The target is the truncated hemoglobin YjbI from Breoghania.

Target sequence: MTTLYLRLGGRENIERFTYVIFDLMRHDDILAEELDRIDHPWVIDRLNSLLVFIFGGSPFYEGASIRSDFRALLASDHHYNRFACHFQTALQANAIDATLRREAQAVIELVRDYVLERQLA

Starting nanobody binder, numbered sequentially along the chain: QWQLVESGGGLVQAGGSLRLSCTASGFTSRIITMGWYRQTAGNEREWVAFIFEDGVKFYADSVKGRFTISRDNAKNTVYLQMNSLKPEDTAVYYCATFYEESNRYNTYWGQGTPVTVSS

All structures and binding outcomes below are computed rather than measured, and reflect how a predictive model rates each variant's interface.

## Variant 1: Val56Asn and Phe98Met

Val56Asn replaces a CDR2 valine resting on target Arg16, and Phe98Met replaces a CDR3 ring lying against target Tyr19, Phe22 and Asp23. With both changes made, the starting design is predicted to remain the better binder, and it stays the current lead. The variant cannot be placed reliably on the target. Poorer packing at either position could be responsible.

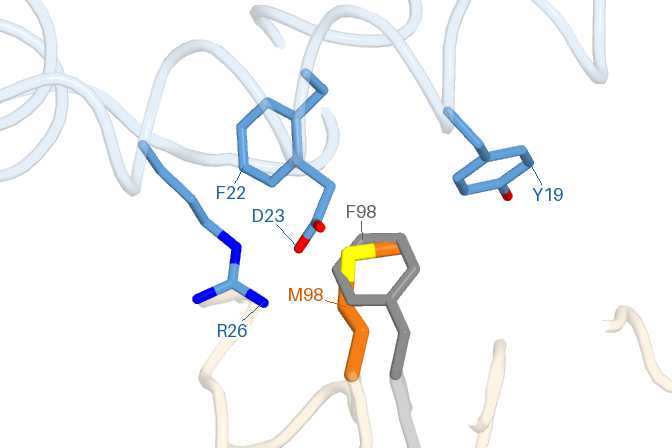
Phe98Met beside target Tyr19, Phe22, Asp23 and Arg26, with the old side chain gray, the new one orange and target residues blue. Dashes in these pictures mark polar contacts in a single prediction; the discussion ignores those that don't recur across predictions.

## Variant 2: Val56Gln

Val56Gln alters only the valine that meets target Arg16. Checked in silico, it looks like a major downgrade in binding and is set aside. No dependable bound arrangement emerges. A compact hydrophobic group probably suits the aliphatic stem of that arginine better than a longer, flexible amide does.

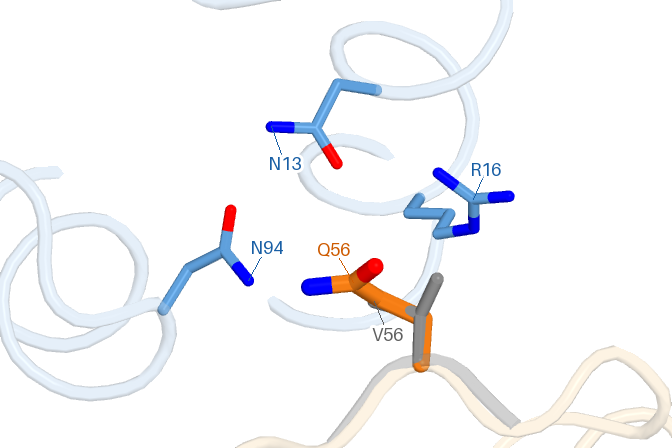
Val56Gln with target Asn13, Arg16 and Asn94.

## Variant 3: Tyr105Met

Tyr105Met replaces a CDR3 tyrosine that nestles among target Tyr19, Phe22, His40, Pro41 and Ile44 and makes a backbone hydrogen bond to His40. The predicted effect on affinity is strongly detrimental, so the tyrosine stays. The methionine's contacts are uncertain, but a thin, flexible chain is unlikely to cover this largely nonpolar patch as a broad ring does.

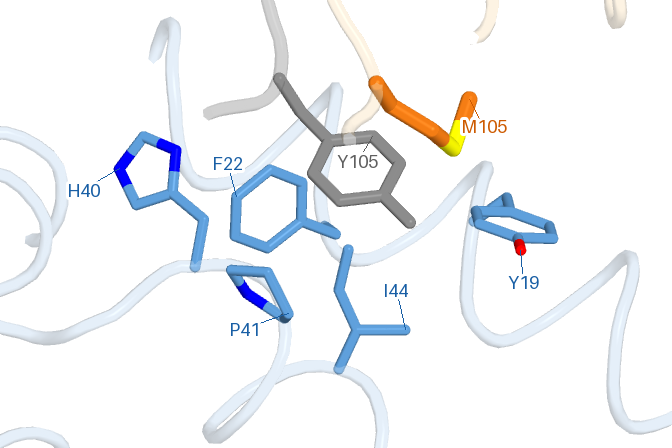
Tyr105Met, overlaid on the earlier design's pose, with target Tyr19, Phe22, His40, Pro41 and Ile44.

## Variant 4: Arg30Asn

Arg30Asn shortens a CDR1 residue that hydrogen-bonds to target Tyr19. Modelled affinity after the change is greatly reduced, and the current lead stands. The complex is too uncertain to show new contacts. Asparagine can also form hydrogen bonds, but may lack the reach needed here.

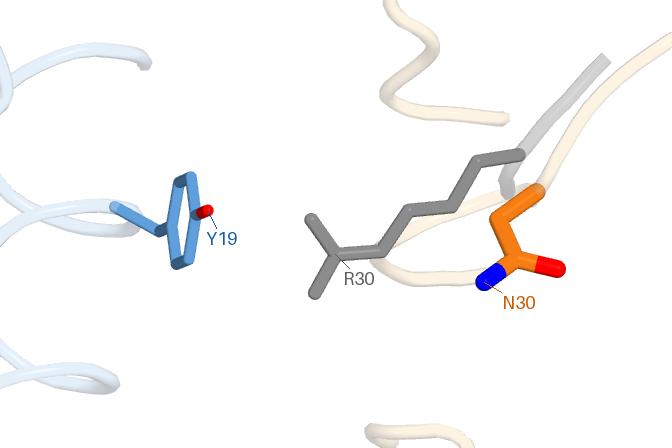
Arg30Asn with target Tyr19.

## Variant 5: Ile32Phe and Tyr59Thr

Ile32Phe enlarges a CDR1 side chain touching target Tyr19, while Tyr59Thr alters a CDR2 residue whose backbone hydrogen-bonds to that of target Ala93. For this binder, the pair is predicted to hinder binding and is not kept. No trustworthy placement results. The phenylalanine might crowd the target tyrosine, or the threonine might shift the bonded backbone, but the two effects cannot be separated.

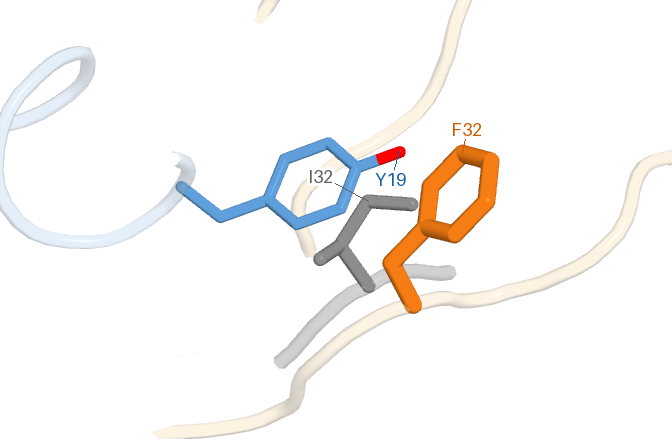
Ile32Phe with target Tyr19.

## Variant 6: Phe58Leu

Phe58Leu removes a CDR2 ring that spans target Arg16, Phe17, Val20, Ala93 and Asn94. Against the target, this is expected to make for a worse binder, so phenylalanine is retained. The leucine's contacts cannot be assigned. It preserves hydrophobic character, which suggests that the ring's size or flat shape also matters in bridging these two stretches of helix.

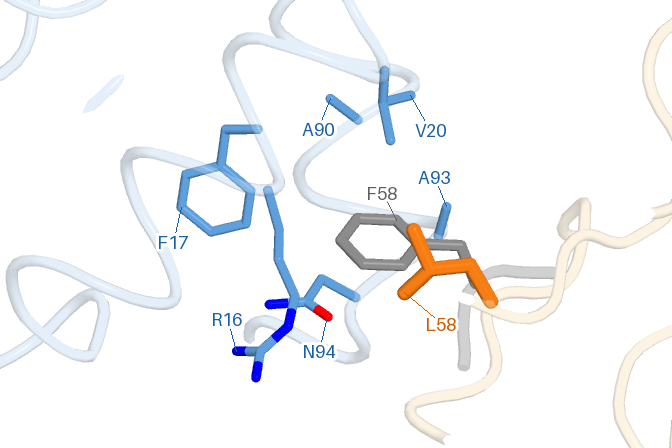
Phe58Leu with target Arg16, Phe17, Val20, Ala90, Ala93 and Asn94.

## Variant 7: Arg104Ser

Arg104Ser replaces a CDR3 arginine that forms a salt bridge with target Asp36 and leans on His40. The variant is predicted to roughly match the current lead as a binder, and is not adopted. The serine only grazes target Pro41, while binder Trp109 gains contact with target His27. Binder Phe98, Asn103 and Tyr105 lose their packing against target Asp23, Pro41 and Phe22, respectively. The salt bridge seems dispensable, perhaps because the interface can readjust.

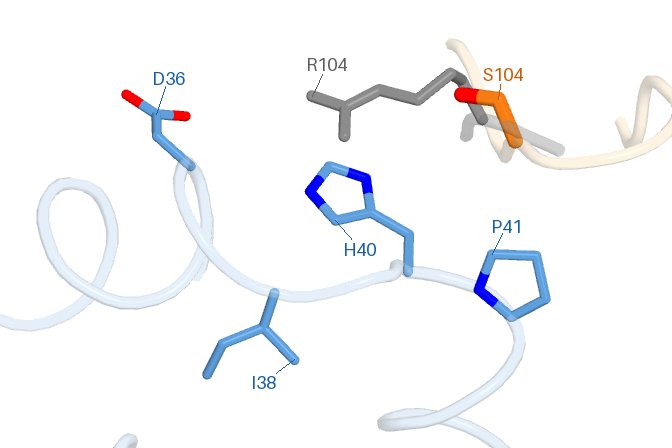
Arg104Ser with target Asp36, Ile38, His40 and Pro41.

## Variant 8: Phe52Asn

Phe52Asn puts a small amide in place of the CDR2 ring covering target Arg16, Tyr19 and Val20. In silico, this looks like a severe downgrade in binding, and it is dropped. The binding geometry is unresolved. Asparagine would probably leave this nonpolar helix surface poorly covered while being costly to strip of water.

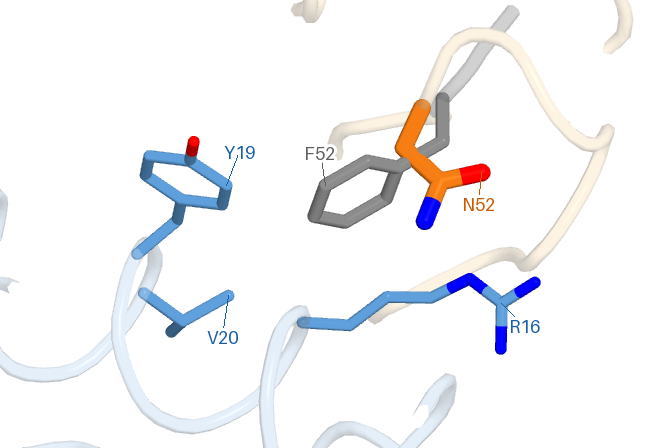
Phe52Asn, overlaid on the earlier design's pose, with target Arg16, Tyr19 and Val20.

## Variant 9: Thr107Asp

Thr107Asp introduces a negative charge where a CDR3 threonine hydrogen-bonds to target Arg26. The computed effect on affinity is highly detrimental, and threonine stays. No reliable complex is obtained. Although aspartate could in principle pair with the arginine, target Asp23 lies one helical turn from it and may repel the new carboxylate.

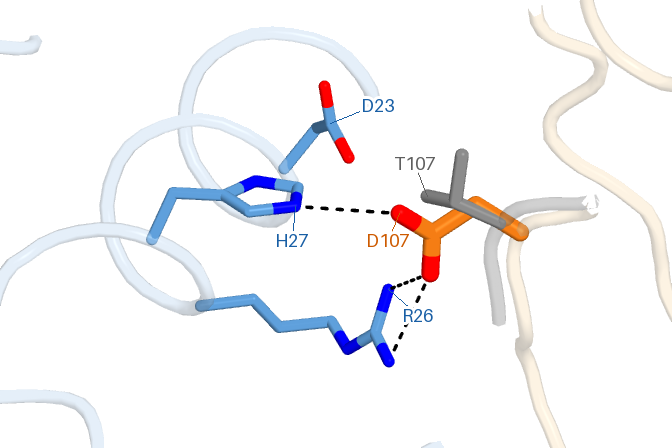
Thr107Asp with target Asp23, Arg26 and His27.

## Variant 10: Lys57Thr

Lys57Thr replaces a CDR2 lysine that only brushes target Ala93 and Asn94. Predicted affinity after the change is greatly improved, and this variant becomes the current lead. Thr57 makes a backbone hydrogen bond to target Asn94. Binder Phe50 now also packs against target Val20, and binder Phe98 against target Arg26. Threonine is β-branched and favors extended strands, so it may hold CDR2 in a shape that seats the whole binding face better.

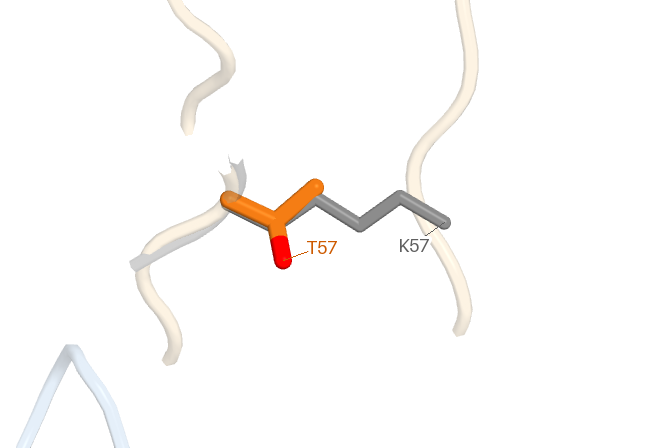
Lys57Thr, with no target residue close enough to be drawn.

## Variant 11: Val56Tyr and Phe98Gln

Val56Tyr enlarges the residue against target Arg16, and Phe98Gln removes the ring now touching target Tyr19, Phe22, Asp23 and Arg26. Together they are predicted to hinder binding severely, and neither is kept. The variant has no well-defined position on the target. Excess bulk at position 56 and lost aromatic packing at position 98 are both plausible causes.

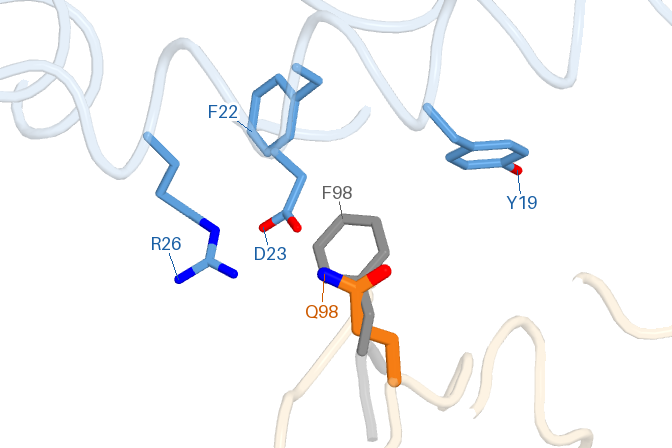
Phe98Gln, overlaid on the earlier design's pose, with target Tyr19, Phe22, Asp23 and Arg26.

## Variant 12: Thr57Glu and Asn103Glu

Thr57Glu replaces the threonine bonded to target Asn94, and Asn103Glu alters a CDR3 residue resting on target Pro41. In the model, these make for a much worse binder, leaving the current lead in place. Glu57 loses the backbone hydrogen bond and scarcely reaches target Ala93 and Asn94. Glu103 still meets the proline but sits near the negatively charged target Asp39. The lost bond and the charge repulsion may both contribute.

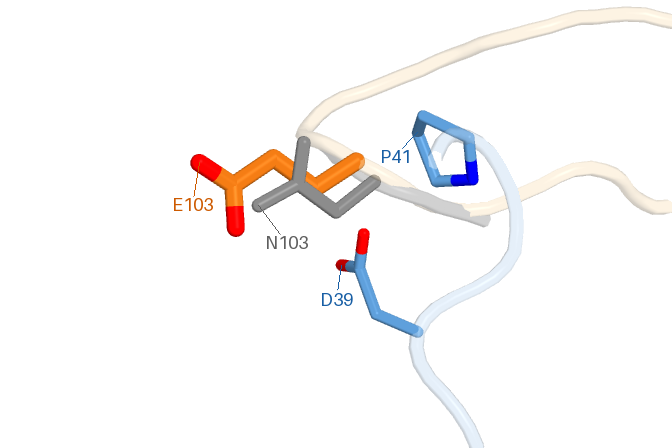
Asn103Glu with target Asp39 and Pro41.

## Variant 13: Glu101Asp and Asn106Ser

Glu101Asp shortens a CDR3 residue with no persistent target contact, and Asn106Ser shortens one that lightly touches target Arg26. With both changes made, the current lead is predicted to be outperformed as a binder, and this variant takes its place. Asp101 remains uninvolved and Ser106 still only skims the arginine, but binder Arg104 gains a hydrogen bond to the backbone of target Ile38. The changed residues' own contacts do not explain the gain. Either might subtly reshape the loop.

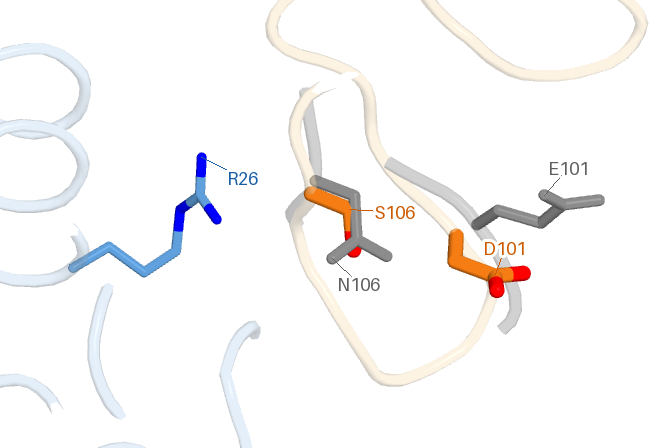
Asn106Ser and Glu101Asp with target Arg26.

## Variant 14: Phe98Lys

Phe98Lys swaps the ring against target Tyr19, Phe22, Asp23 and Arg26 for a positively charged chain. Checked computationally, it looks like a steep downgrade in binding and is discarded. Its contacts cannot be read with confidence. Any attraction to target Asp23 is probably outweighed by lost aromatic packing and the cost of burying a charge near target Arg26.

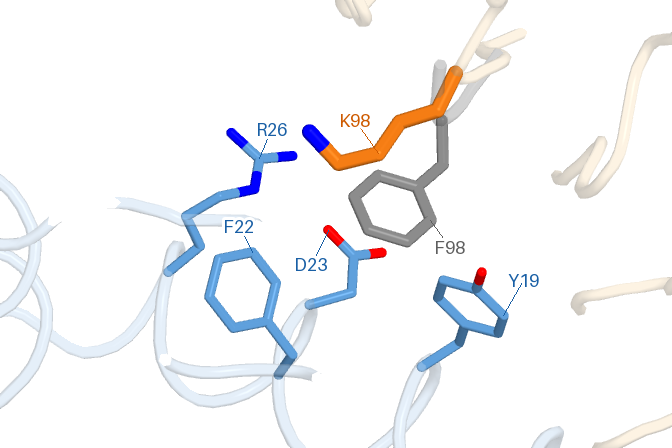
Phe98Lys, overlaid on the earlier design's pose, with target Tyr19, Phe22, Asp23 and Arg26.

## Variant 15: Phe52Leu

Phe52Leu substitutes an aliphatic side chain for the ring over target Arg16, Tyr19 and Val20. The expected effect on affinity is strongly detrimental, so the ring is kept. No convincing bound structure results. Since both leucine and asparagine fare poorly, the site appears to need a broad aromatic face as well as hydrophobicity.

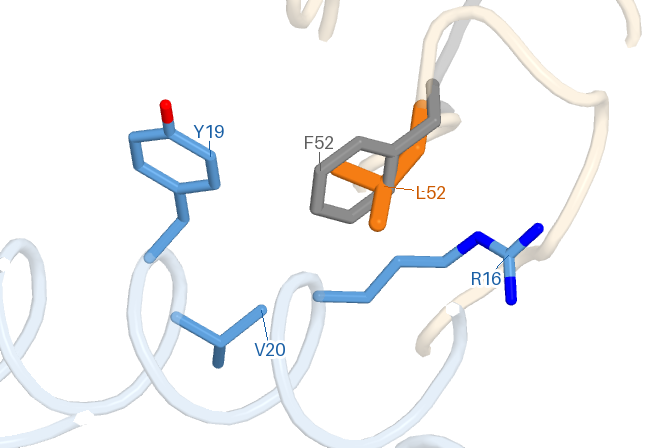
Phe52Leu, overlaid on the earlier design's pose, with target Arg16, Tyr19 and Val20.

## Variant 16: Asn103Arg

Asn103Arg lengthens a residue that, in the current lead, makes only glancing contact with target Asp39, His40 and Pro41. Computed affinity after the change is improved, making this variant the current lead. Arg103 forms a salt bridge with target Asp39 and lies against Pro41, although binder Arg104 loses its bond to the backbone of target Ile38. Arginine's reach and complementary charge likely account for the gain.

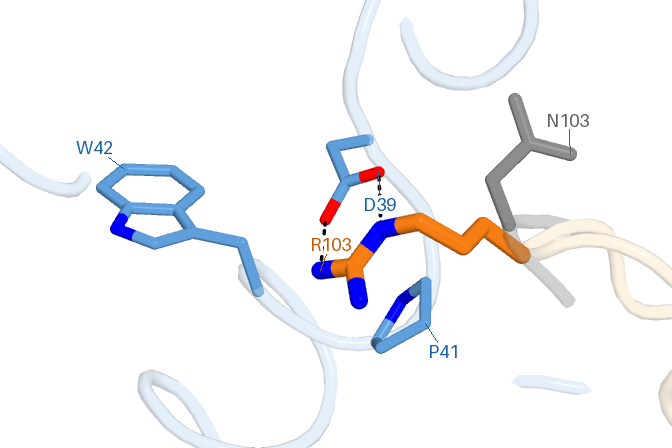
Asn103Arg with target Asp39, Pro41 and Trp42.

## Variant 17: Arg30Ser and Arg103Ser

Arg30Ser removes the arginine bonded to target Tyr19, and Arg103Ser removes the one engaging target Asp39 and Pro41. For this binder, the pair is predicted to hinder binding greatly and is not carried forward. Ser30 has no lasting target contact, and Ser103 merely brushes the proline. Binder Tyr37 and Thr107 gain hydrogen bonds to target Asp23 and binder Trp109 meets target His27, while binder Phe98 loses its packing against target Arg26. The new contacts apparently cannot replace those of the two arginines.

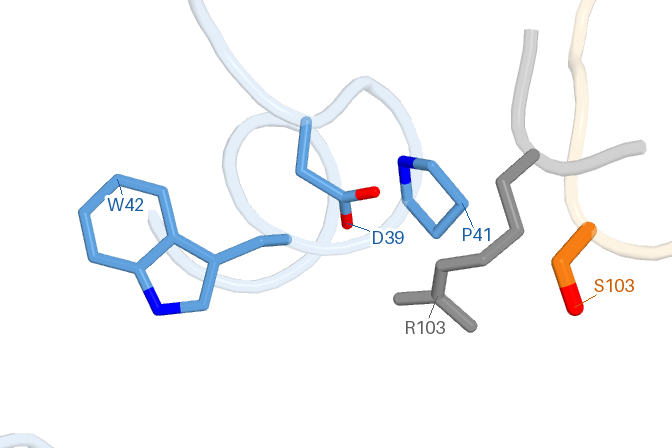
Arg103Ser with target Asp39, Pro41 and Trp42.

## Variant 18: Tyr105Leu

Tyr105Leu replaces the ring set among target Tyr19, Phe22, His40, Pro41 and Ile44. Against the target, this is predicted to make for a worse binder, and tyrosine is retained. Leu105 keeps the backbone hydrogen bond to target His40 and still touches Tyr19, Phe22 and Ile44, but no longer packs against His40 or Pro41. Binder Arg103 trades its contact with target Pro41 for a backbone bond to His40, and binder Tyr37 and Asp61 gain hydrogen bonds to target Asp23 and Gln92, respectively. Leucine seems to fill only part of the site.

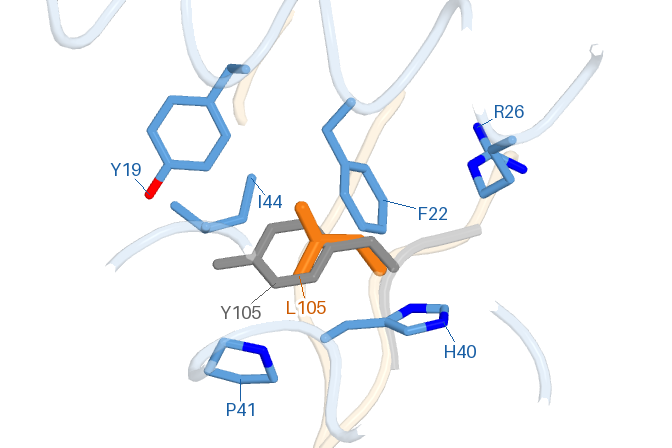
Tyr105Leu with target Tyr19, Phe22, Arg26, His40, Pro41 and Ile44.

## Final design and target preferences

The best design is variant 16, which carries Lys57Thr, Glu101Asp, Asn103Arg and Asn106Ser and is predicted to bind far better than the starting nanobody.

Final sequence: QWQLVESGGGLVQAGGSLRLSCTASGFTSRIITMGWYRQTAGNEREWVAFIFEDGVTFYADSVKGRFTISRDNAKNTVYLQMNSLKPEDTAVYYCATFYEDSRRYSTYWGQGTPVTVSS

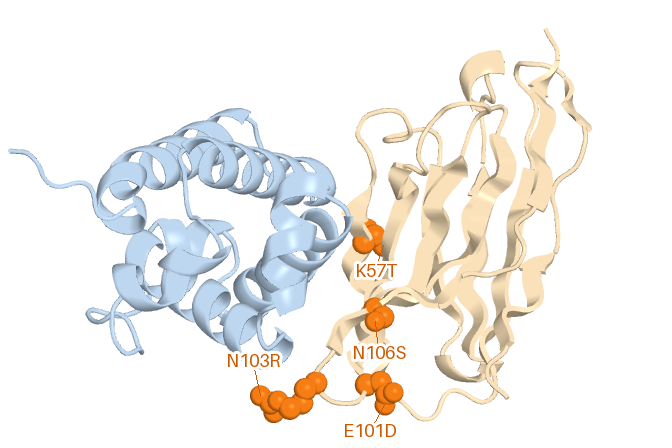
The whole final complex, with the target pale blue, the binder pale orange and side chains that differ from the start as orange spheres.

The predictions favor an aromatic core on the binder. Phe52 and Phe98 cover the target helix from Arg16 to Arg26, Phe58 links that helix to target Ala93 and Asn94, and Tyr105 links it to target His40, Pro41 and Ile44. Around this core, they favor a compact valine at binder position 56, a threonine at 57 with its backbone bond to target Asn94, and a neutral threonine at 107 facing target Arg26. Long arginines suit binder positions 30 and 103, reaching target Tyr19 and Asp39, whereas position 104 tolerates serine. The shorter binder residues Asp101 and Ser106 are supported only as a pair.

The predictions argue against replacing the core rings with aliphatic, polar or charged side chains, against shortening binder Arg30, and against a long polar residue at position 56. Acidic side chains near target carboxylates also appear best avoided, at binder position 107 near target Asp23 and, less certainly, at position 103 near target Asp39.